# A minibinder at the tryptophan loop of NrdH-redoxin

A tryptophan in a surface loop was the most distinctive residue of this site on Kocuria NrdH-redoxin, with a phenylalanine on one side, a glutamine on the other and charged side chains nearby. The design set against it was a helical minibinder of 64 residues. Nothing was measured in the lab; every structure and every outcome was a computed prediction.

Target sequence: MSTLPAGPAVTLLTRPGCHLCEAARAAVARVTGDLGLGWTELDVDQDPELARRHAEEIPVVLVDGVPRDFWQIDERRLTRLLRERLAG

Starting binder sequence: SAARRRAILRAARRMGRRLFREMKRLLGRRLSDFDIKVEVYAILRNAFPEAPLEDIHEIAKRLR

In silico complex, binder last:
């Protein structure tokens, strides 16, 4: 049975050796957990096109495929954005 | 308006360059250029909430 939540798709793009990525994972997990949403992590080094397209912006959080924050994730801003998308 | 947006981005670029130079002078022995850009990004994001986030990010990425 699928456990994917209804609502926006939240994706965090990361790469190995990225010293900001652990904090970004924690921030996304807290925000999505508080809202009952799932999220996905993608290692950009597994896909050359993703790596090239996002090379200088890792970590980046995408909501429905659109970048919404970079590097240090602002939890309040992300929460506000996701709440708006859940309401609409 | 387009004119207002251009003025906002010009101000953001000016502030970003000033912030980068000062932080590099004060913290450059302790922080990499990348870490300074990350901090400047966070400051600009909050200072210019009307600016598109990707434009603020691009400003920070290009600081030297």
């Amino acid at each position: 049975m699928s456990t994917l939540p209804a609502g926006p798709a939240v994706t965090l793009l990361t790469r190995p050796g990225c010293h900001l990525c652990e904090a970004a994972r924690a921030a996304v997990a807290r925000v999505t957990g508080d809202l009952g949403l799932g999220w996905t992590e993608l290692d950009v080094d597994q896909d050359p096109e993703l790596a090239r397209r996002h090379a200088e912006e890792i970590p980046v959080v995408l909501v429905d495929g659109v970048p919404r924050d970079f590097w240090q994730i602002d939890e309040r801003r992300l929460t506000r954005l996701l709440r708006e998308r859940l309401a609409g | 308006s387009a004119a207002r947006r251009r003025a906002i981005l010009r101000a953001a670029r000016r502030m970003g360059r000033r912030l980068f130079r000062e932080m590099k002078r004060l913290l450059g022995r302790r922080l990499s250029d990348f870490d300074i850009k990350v901090e400047v990004y966070a400051i600009l994001r909050n200072a210019f909430p009307e600016a598109p986030l990707e434009d603020i990010h691009e400003i920070a990425k290009r600081l030297r």

In the starting model, the binder's second and third helices gathered around that tryptophan, the target's Trp71. Each candidate carried one replacement in the binder and was compared with the template, meaning the best design up to that point.

## The middle of helix 2

V38I added a carbon to the binder's Val38, which sat against the target's Leu20, Trp71 and Gln72. The predicted call was worse. The candidate could not be placed reliably on the target, so there were no new contacts to read. Isoleucine keeps valine's branching and hydrophobicity, which suggested that the extra volume was the trouble.

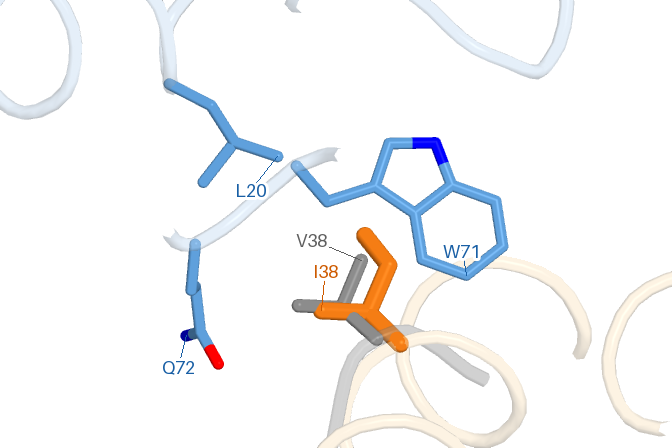
V38I beside Leu20, Trp71 and Gln72, with the old side chain in gray, the new one in orange and these target residues in blue. The close-ups each come from a single predicted structure, whose polar contacts are dashed; the text counts only contacts that most of the models share.

R45H replaced the binder's Arg45, which made a salt bridge with the target's Asp69 and a hydrogen bond to the backbone of its Gln72. Checked in silico, it looked like a downgrade. No dependable binding geometry emerged. Histidine is shorter and mostly neutral, so it probably supplied neither the reach nor the charge.

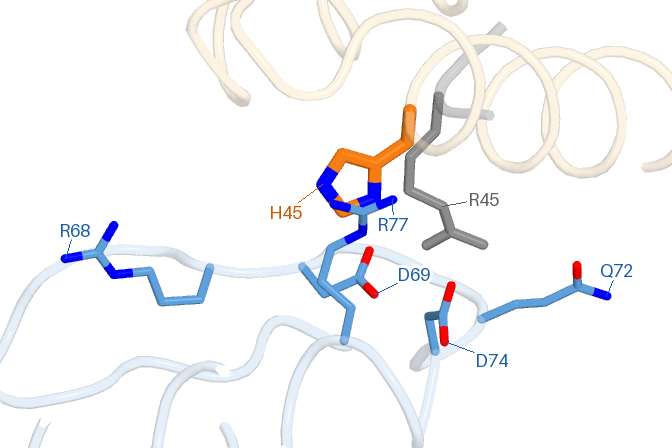
R45H with the target's Arg68, Asp69, Gln72, Asp74 and Arg77.

V38M put a long, flexible side chain where the binder's valine met the target's Leu20, Trp71 and Gln72. The computed outcome was a strongly destabilized complex. Its arrangement was uncertain, but hydrophobicity alone seemed insufficient here, and methionine may simply have been too long.

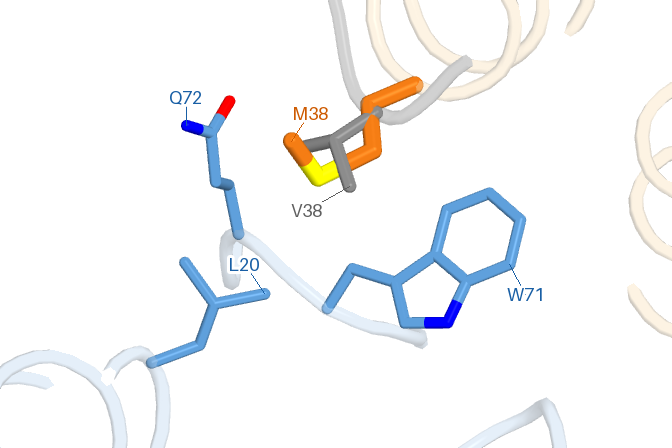
V38M with the target's Leu20, Trp71 and Gln72.

A42L enlarged the binder's Ala42, which only grazed the target's Gln72. Against the target, this form was predicted to perform worse than the template. It had no trustworthy placement. A lightly touching alanine need not mark a cavity, and leucine perhaps crowded the polar glutamine.

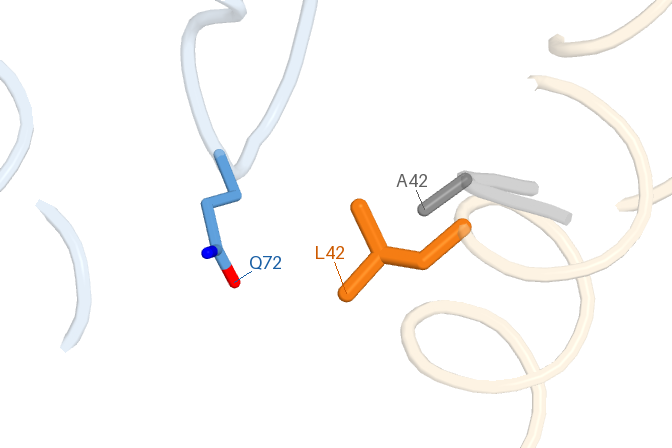
A42L beside the target's Gln72.

V38R brought a positive charge to the binder position nestled among the target's Leu20, Trp71 and Gln72. The modelled call was far worse. With no settled complex to inspect, the likely reading was that arginine combined excess length with the cost of burying a charge against largely nonpolar neighbours.

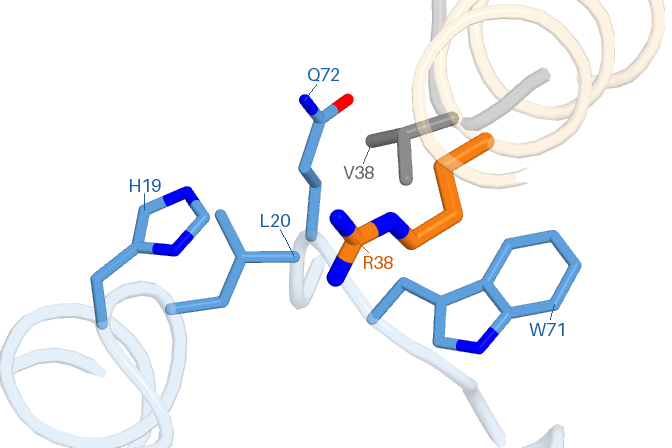
V38R with the target's His19, Leu20, Trp71 and Gln72.

## Along the target's strand and the adjoining loops

L53W placed an indole on helix 3, where the binder's Leu53 rested on the target's Arg68, Phe70 and Arg77. On computational checking, it looked like a severe downgrade. The binder's position was left unresolved. Tryptophan can stack well with arginine and phenylalanine, but it needs room, which this spot presumably lacked.

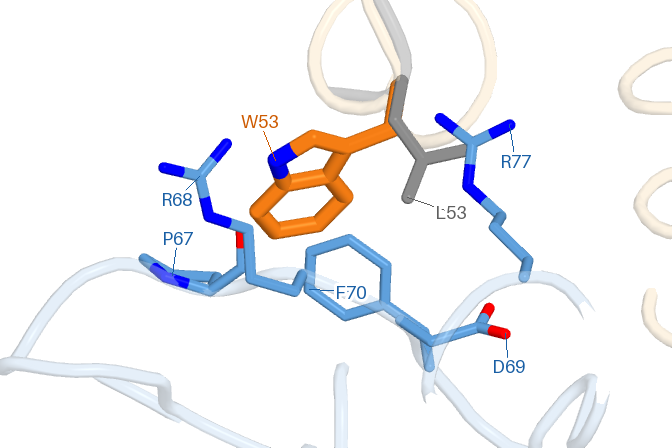
L53W laid onto the earlier design's pose, with the target's Pro67, Arg68, Asp69, Phe70 and Arg77.

Y41L removed the ring and hydroxyl of the binder's Tyr41, a helix 2 residue that hydrogen bonded to the target's Asp69 and lay against its Phe70 and Trp71. The predicted outcome was a less stable complex. No clear docking arrangement came out. Leucine remained hydrophobic, but it could not make that hydrogen bond and probably matched the aromatic pair less well.

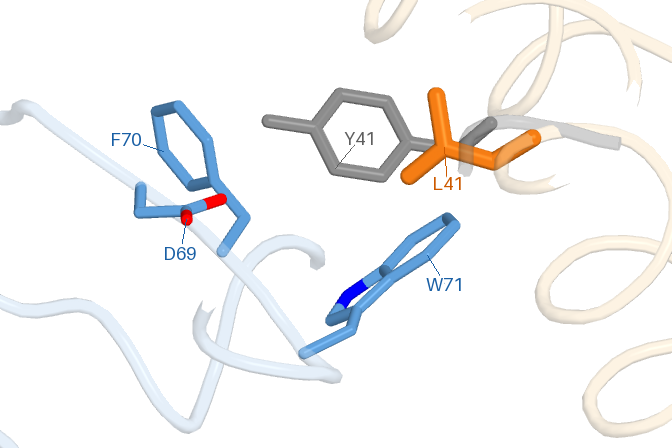
Y41L with the target's Asp69, Phe70 and Trp71.

R45Y offered a phenol in place of the binder arginine that held the target's Asp69 and the backbone of Gln72. This form was expected to perform worse against the target than the template. Its contacts could not be assigned with confidence. Tyrosine, like histidine, can donate a hydrogen bond, so the two results together pointed to a need for arginine's charge and shape.

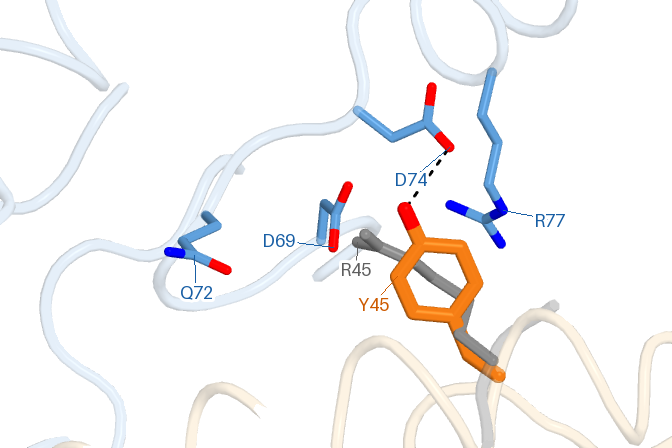
R45Y with the target's Asp69, Gln72, Asp74 and Arg77.

H57N exchanged a ring for a small amide at the binder's His57, on helix 3, which touched the target's Glu57, Phe70 and Trp71. The computed call was better, and this candidate became the template. The asparagine kept contact with Phe70 and Trp71 but left the target's Glu57, which now formed a salt bridge with the binder's Lys61. The smaller side chain may have made room for that pairing, a helical turn away from the replacement itself.

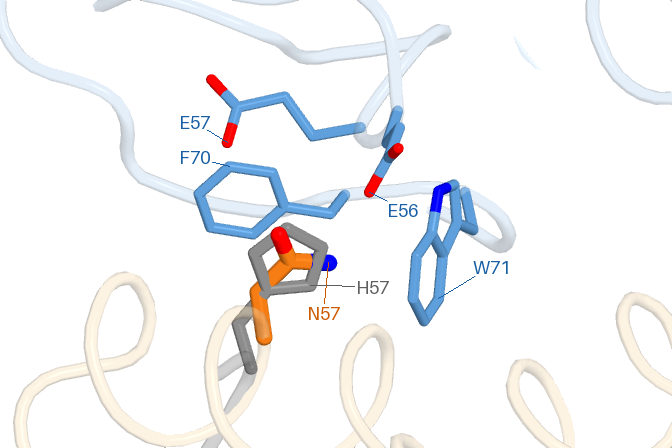
H57N with the target's Glu56, Glu57, Phe70 and Trp71.

Y41K, made on the new template, put an amine where the binder's tyrosine bonded to the target's Asp69 and leaned on Phe70 and Trp71. Checked in silico, it looked like a major downgrade. The chains found no convincing fit. Lysine could in principle pair with the aspartate, but that apparently did not make up for losing a rigid ring beside the target's aromatics.

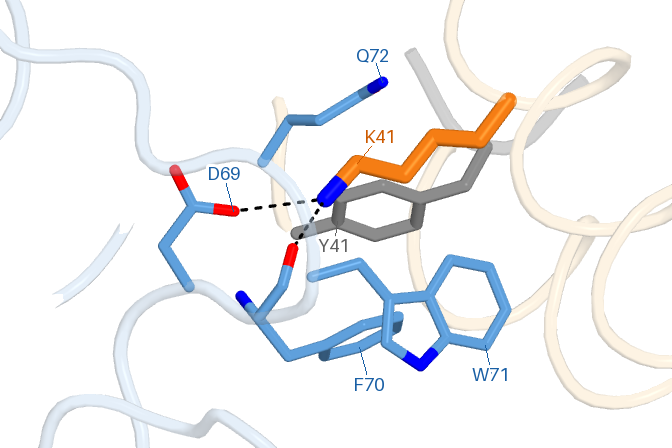
Y41K with the target's Asp69, Phe70, Trp71 and Gln72.

## The early turns of helix 2

F34S cut back the binder's Phe34, whose ring covered the target's His19, Leu20 and Trp71. The modelled outcome was a destabilized complex. Serine made no persistent contact with the target, and the binder's neighbouring Asp35 lost its hydrogen bond to His19. The phenylalanine probably both buried nonpolar surface and steadied this end of the helix.

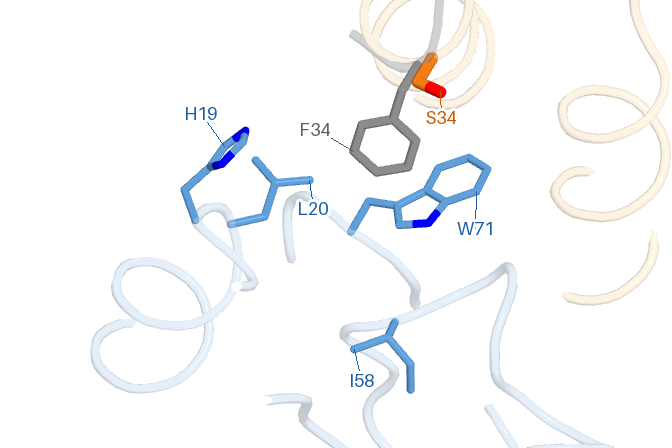
F34S with the target's His19, Leu20, Ile58 and Trp71.

E39Y set an aromatic ring in place of the binder's Glu39, a hydrogen bond partner of the target's Gln72. Against the target, this form was predicted to perform far worse than the template. The tyrosine found no lasting partner. The binder's Asp35 also lost its bond to the target's His19, and its Val38 came away from the target's Leu20, suggesting that this stretch of helix had shifted.

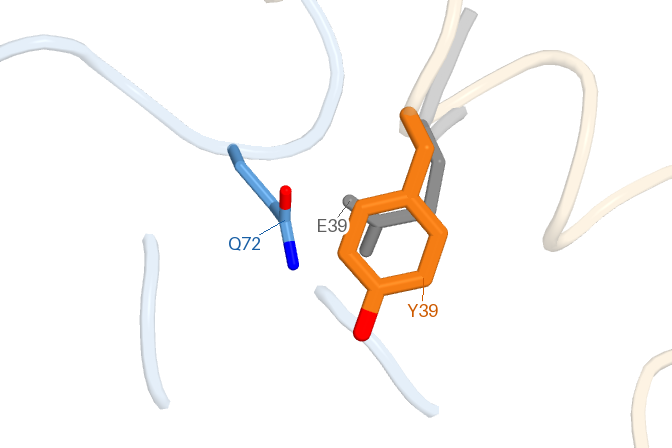
E39Y beside the target's Gln72.

## Helix 3 and the polar edge of helix 2

L53D introduced a carboxylate at the binder's Leu53, which in this template lay against the target's Asp69 and Arg77. The predicted call was far worse. No credible bound arrangement was found. Any attraction to Arg77 may have been outweighed by repulsion from Asp69 and the loss of hydrophobic contact.

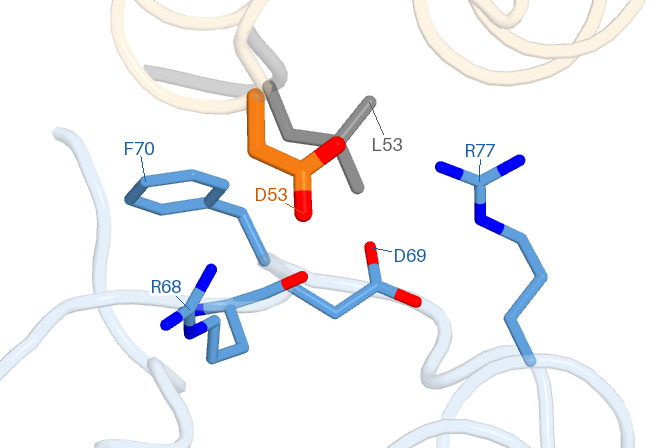
L53D laid onto the earlier design's pose, with the target's Arg68, Asp69, Phe70 and Arg77.

E39H substituted an imidazole for the binder glutamate that hydrogen bonded to the target's Gln72. Evaluated computationally, it looked like a downgrade. Histidine, like tyrosine before it, did not engage the target consistently. Neither ring seemed able to present an acceptor where the flexible glutamate had.

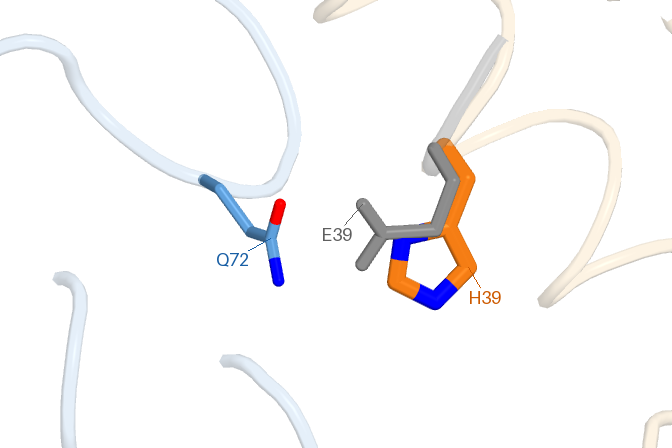
E39H beside the target's Gln72.

L53V shortened the binder leucine lying on the target's Asp69 and Arg77 while keeping it aliphatic. The computed outcome was a greatly stabilized complex, and the replacement joined H57N in the template. Valine settled against the target's Arg68 and Phe70. On helix 2, the binder's Arg45 gained packing against the target's Asp69 and a salt bridge with its Asp74, although the binder's Val38 lost touch with the target's Leu20. A compact nonpolar residue may have let the binder seat more favorably along the strand, which would also fit the poor showing of bulky tryptophan and charged aspartate.

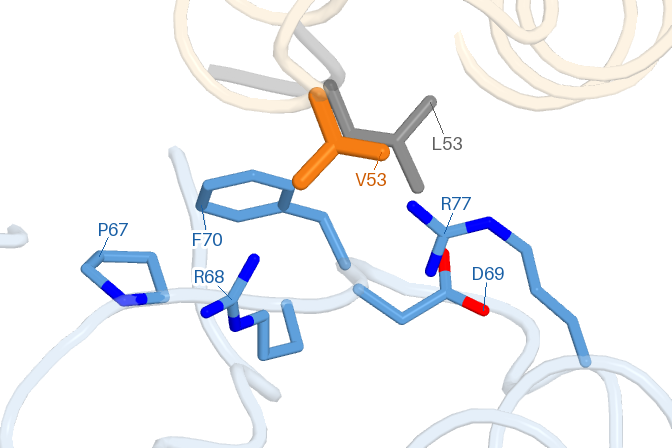
L53V with the target's Pro67, Arg68, Asp69, Phe70 and Arg77.

## Over the target's aromatic pair

N57V swapped an amide for a branched hydrocarbon at the binder's Asn57, which contacted the target's Phe70 and Trp71. This form was predicted to perform better against the target than the template, and it was carried forward. Valine kept the aromatic contacts and also touched the target's Glu57, while the binder's Lys61 no longer rested on the target's Glu56. Like asparagine, valine is smaller than the original histidine, and its nonpolar surface probably suited the rings better.

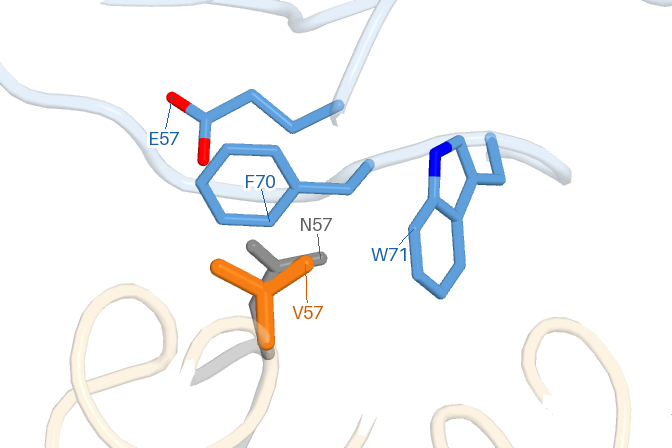
N57V with the target's Glu57, Phe70 and Trp71.

Y41K was then made on the template carrying both new valines. Here the binder's Tyr41 hydrogen bonded to the target's Asp69 and to the backbone of Phe70, as well as lying against Phe70 and Trp71. Checked in silico, the candidate looked like a steep downgrade. Once again the binder could not be positioned with any certainty, so the changes on helix 3 did not appear to have made the tyrosine dispensable.

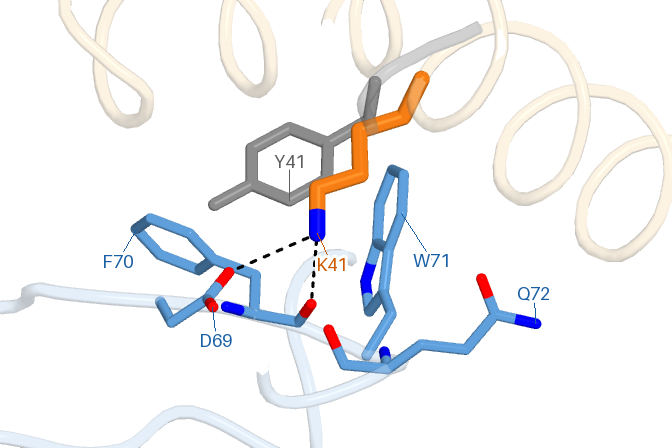
Y41K with the target's Asp69, Phe70, Trp71 and Gln72.

## The interface as a whole

The best design overall carried L53V and H57V, the latter reached by way of asparagine. It was predicted to be far better than the start, and its interface was modelled with confidence.

Final binder sequence: SAARRRAILRAARRMGRRLFREMKRLLGRRLSDFDIKVEVYAILRNAFPEAPVEDIVEIAKRLR

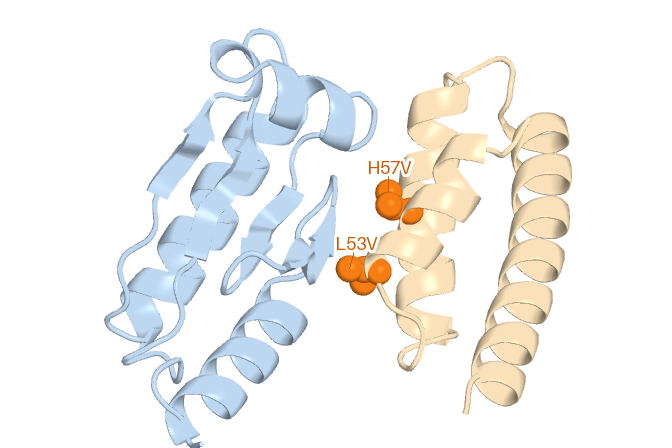
The whole final complex, with the target in pale blue, the binder in pale orange and the side chains changed by L53V and H57V as orange spheres.

The predictions favored a close nonpolar wrap around the target's Phe70 and Trp71. On the binder's helix 2, that meant a phenylalanine ring at 34, a compact valine at 38 and a tyrosine at 41 that could both pack and hydrogen bond. On helix 3, it meant small branched hydrophobic residues at 53 and 57, with the unvaried Ala60 and Lys61 also meeting the tryptophan.

Around that core, the models favored positive charges facing the target's acids: the binder's Arg45 with Asp69 and Asp74, and its Lys61 with Glu57. Glutamate was preferred to either ring at binder position 39, though its hydrogen bond was absent from the final interface. The changes to avoid, by these predictions, were added bulk at 38, 42 or 53, the charges tried at 38, 41 and 53, loss of the rings at 34 and 41, and loss of the arginine at 45.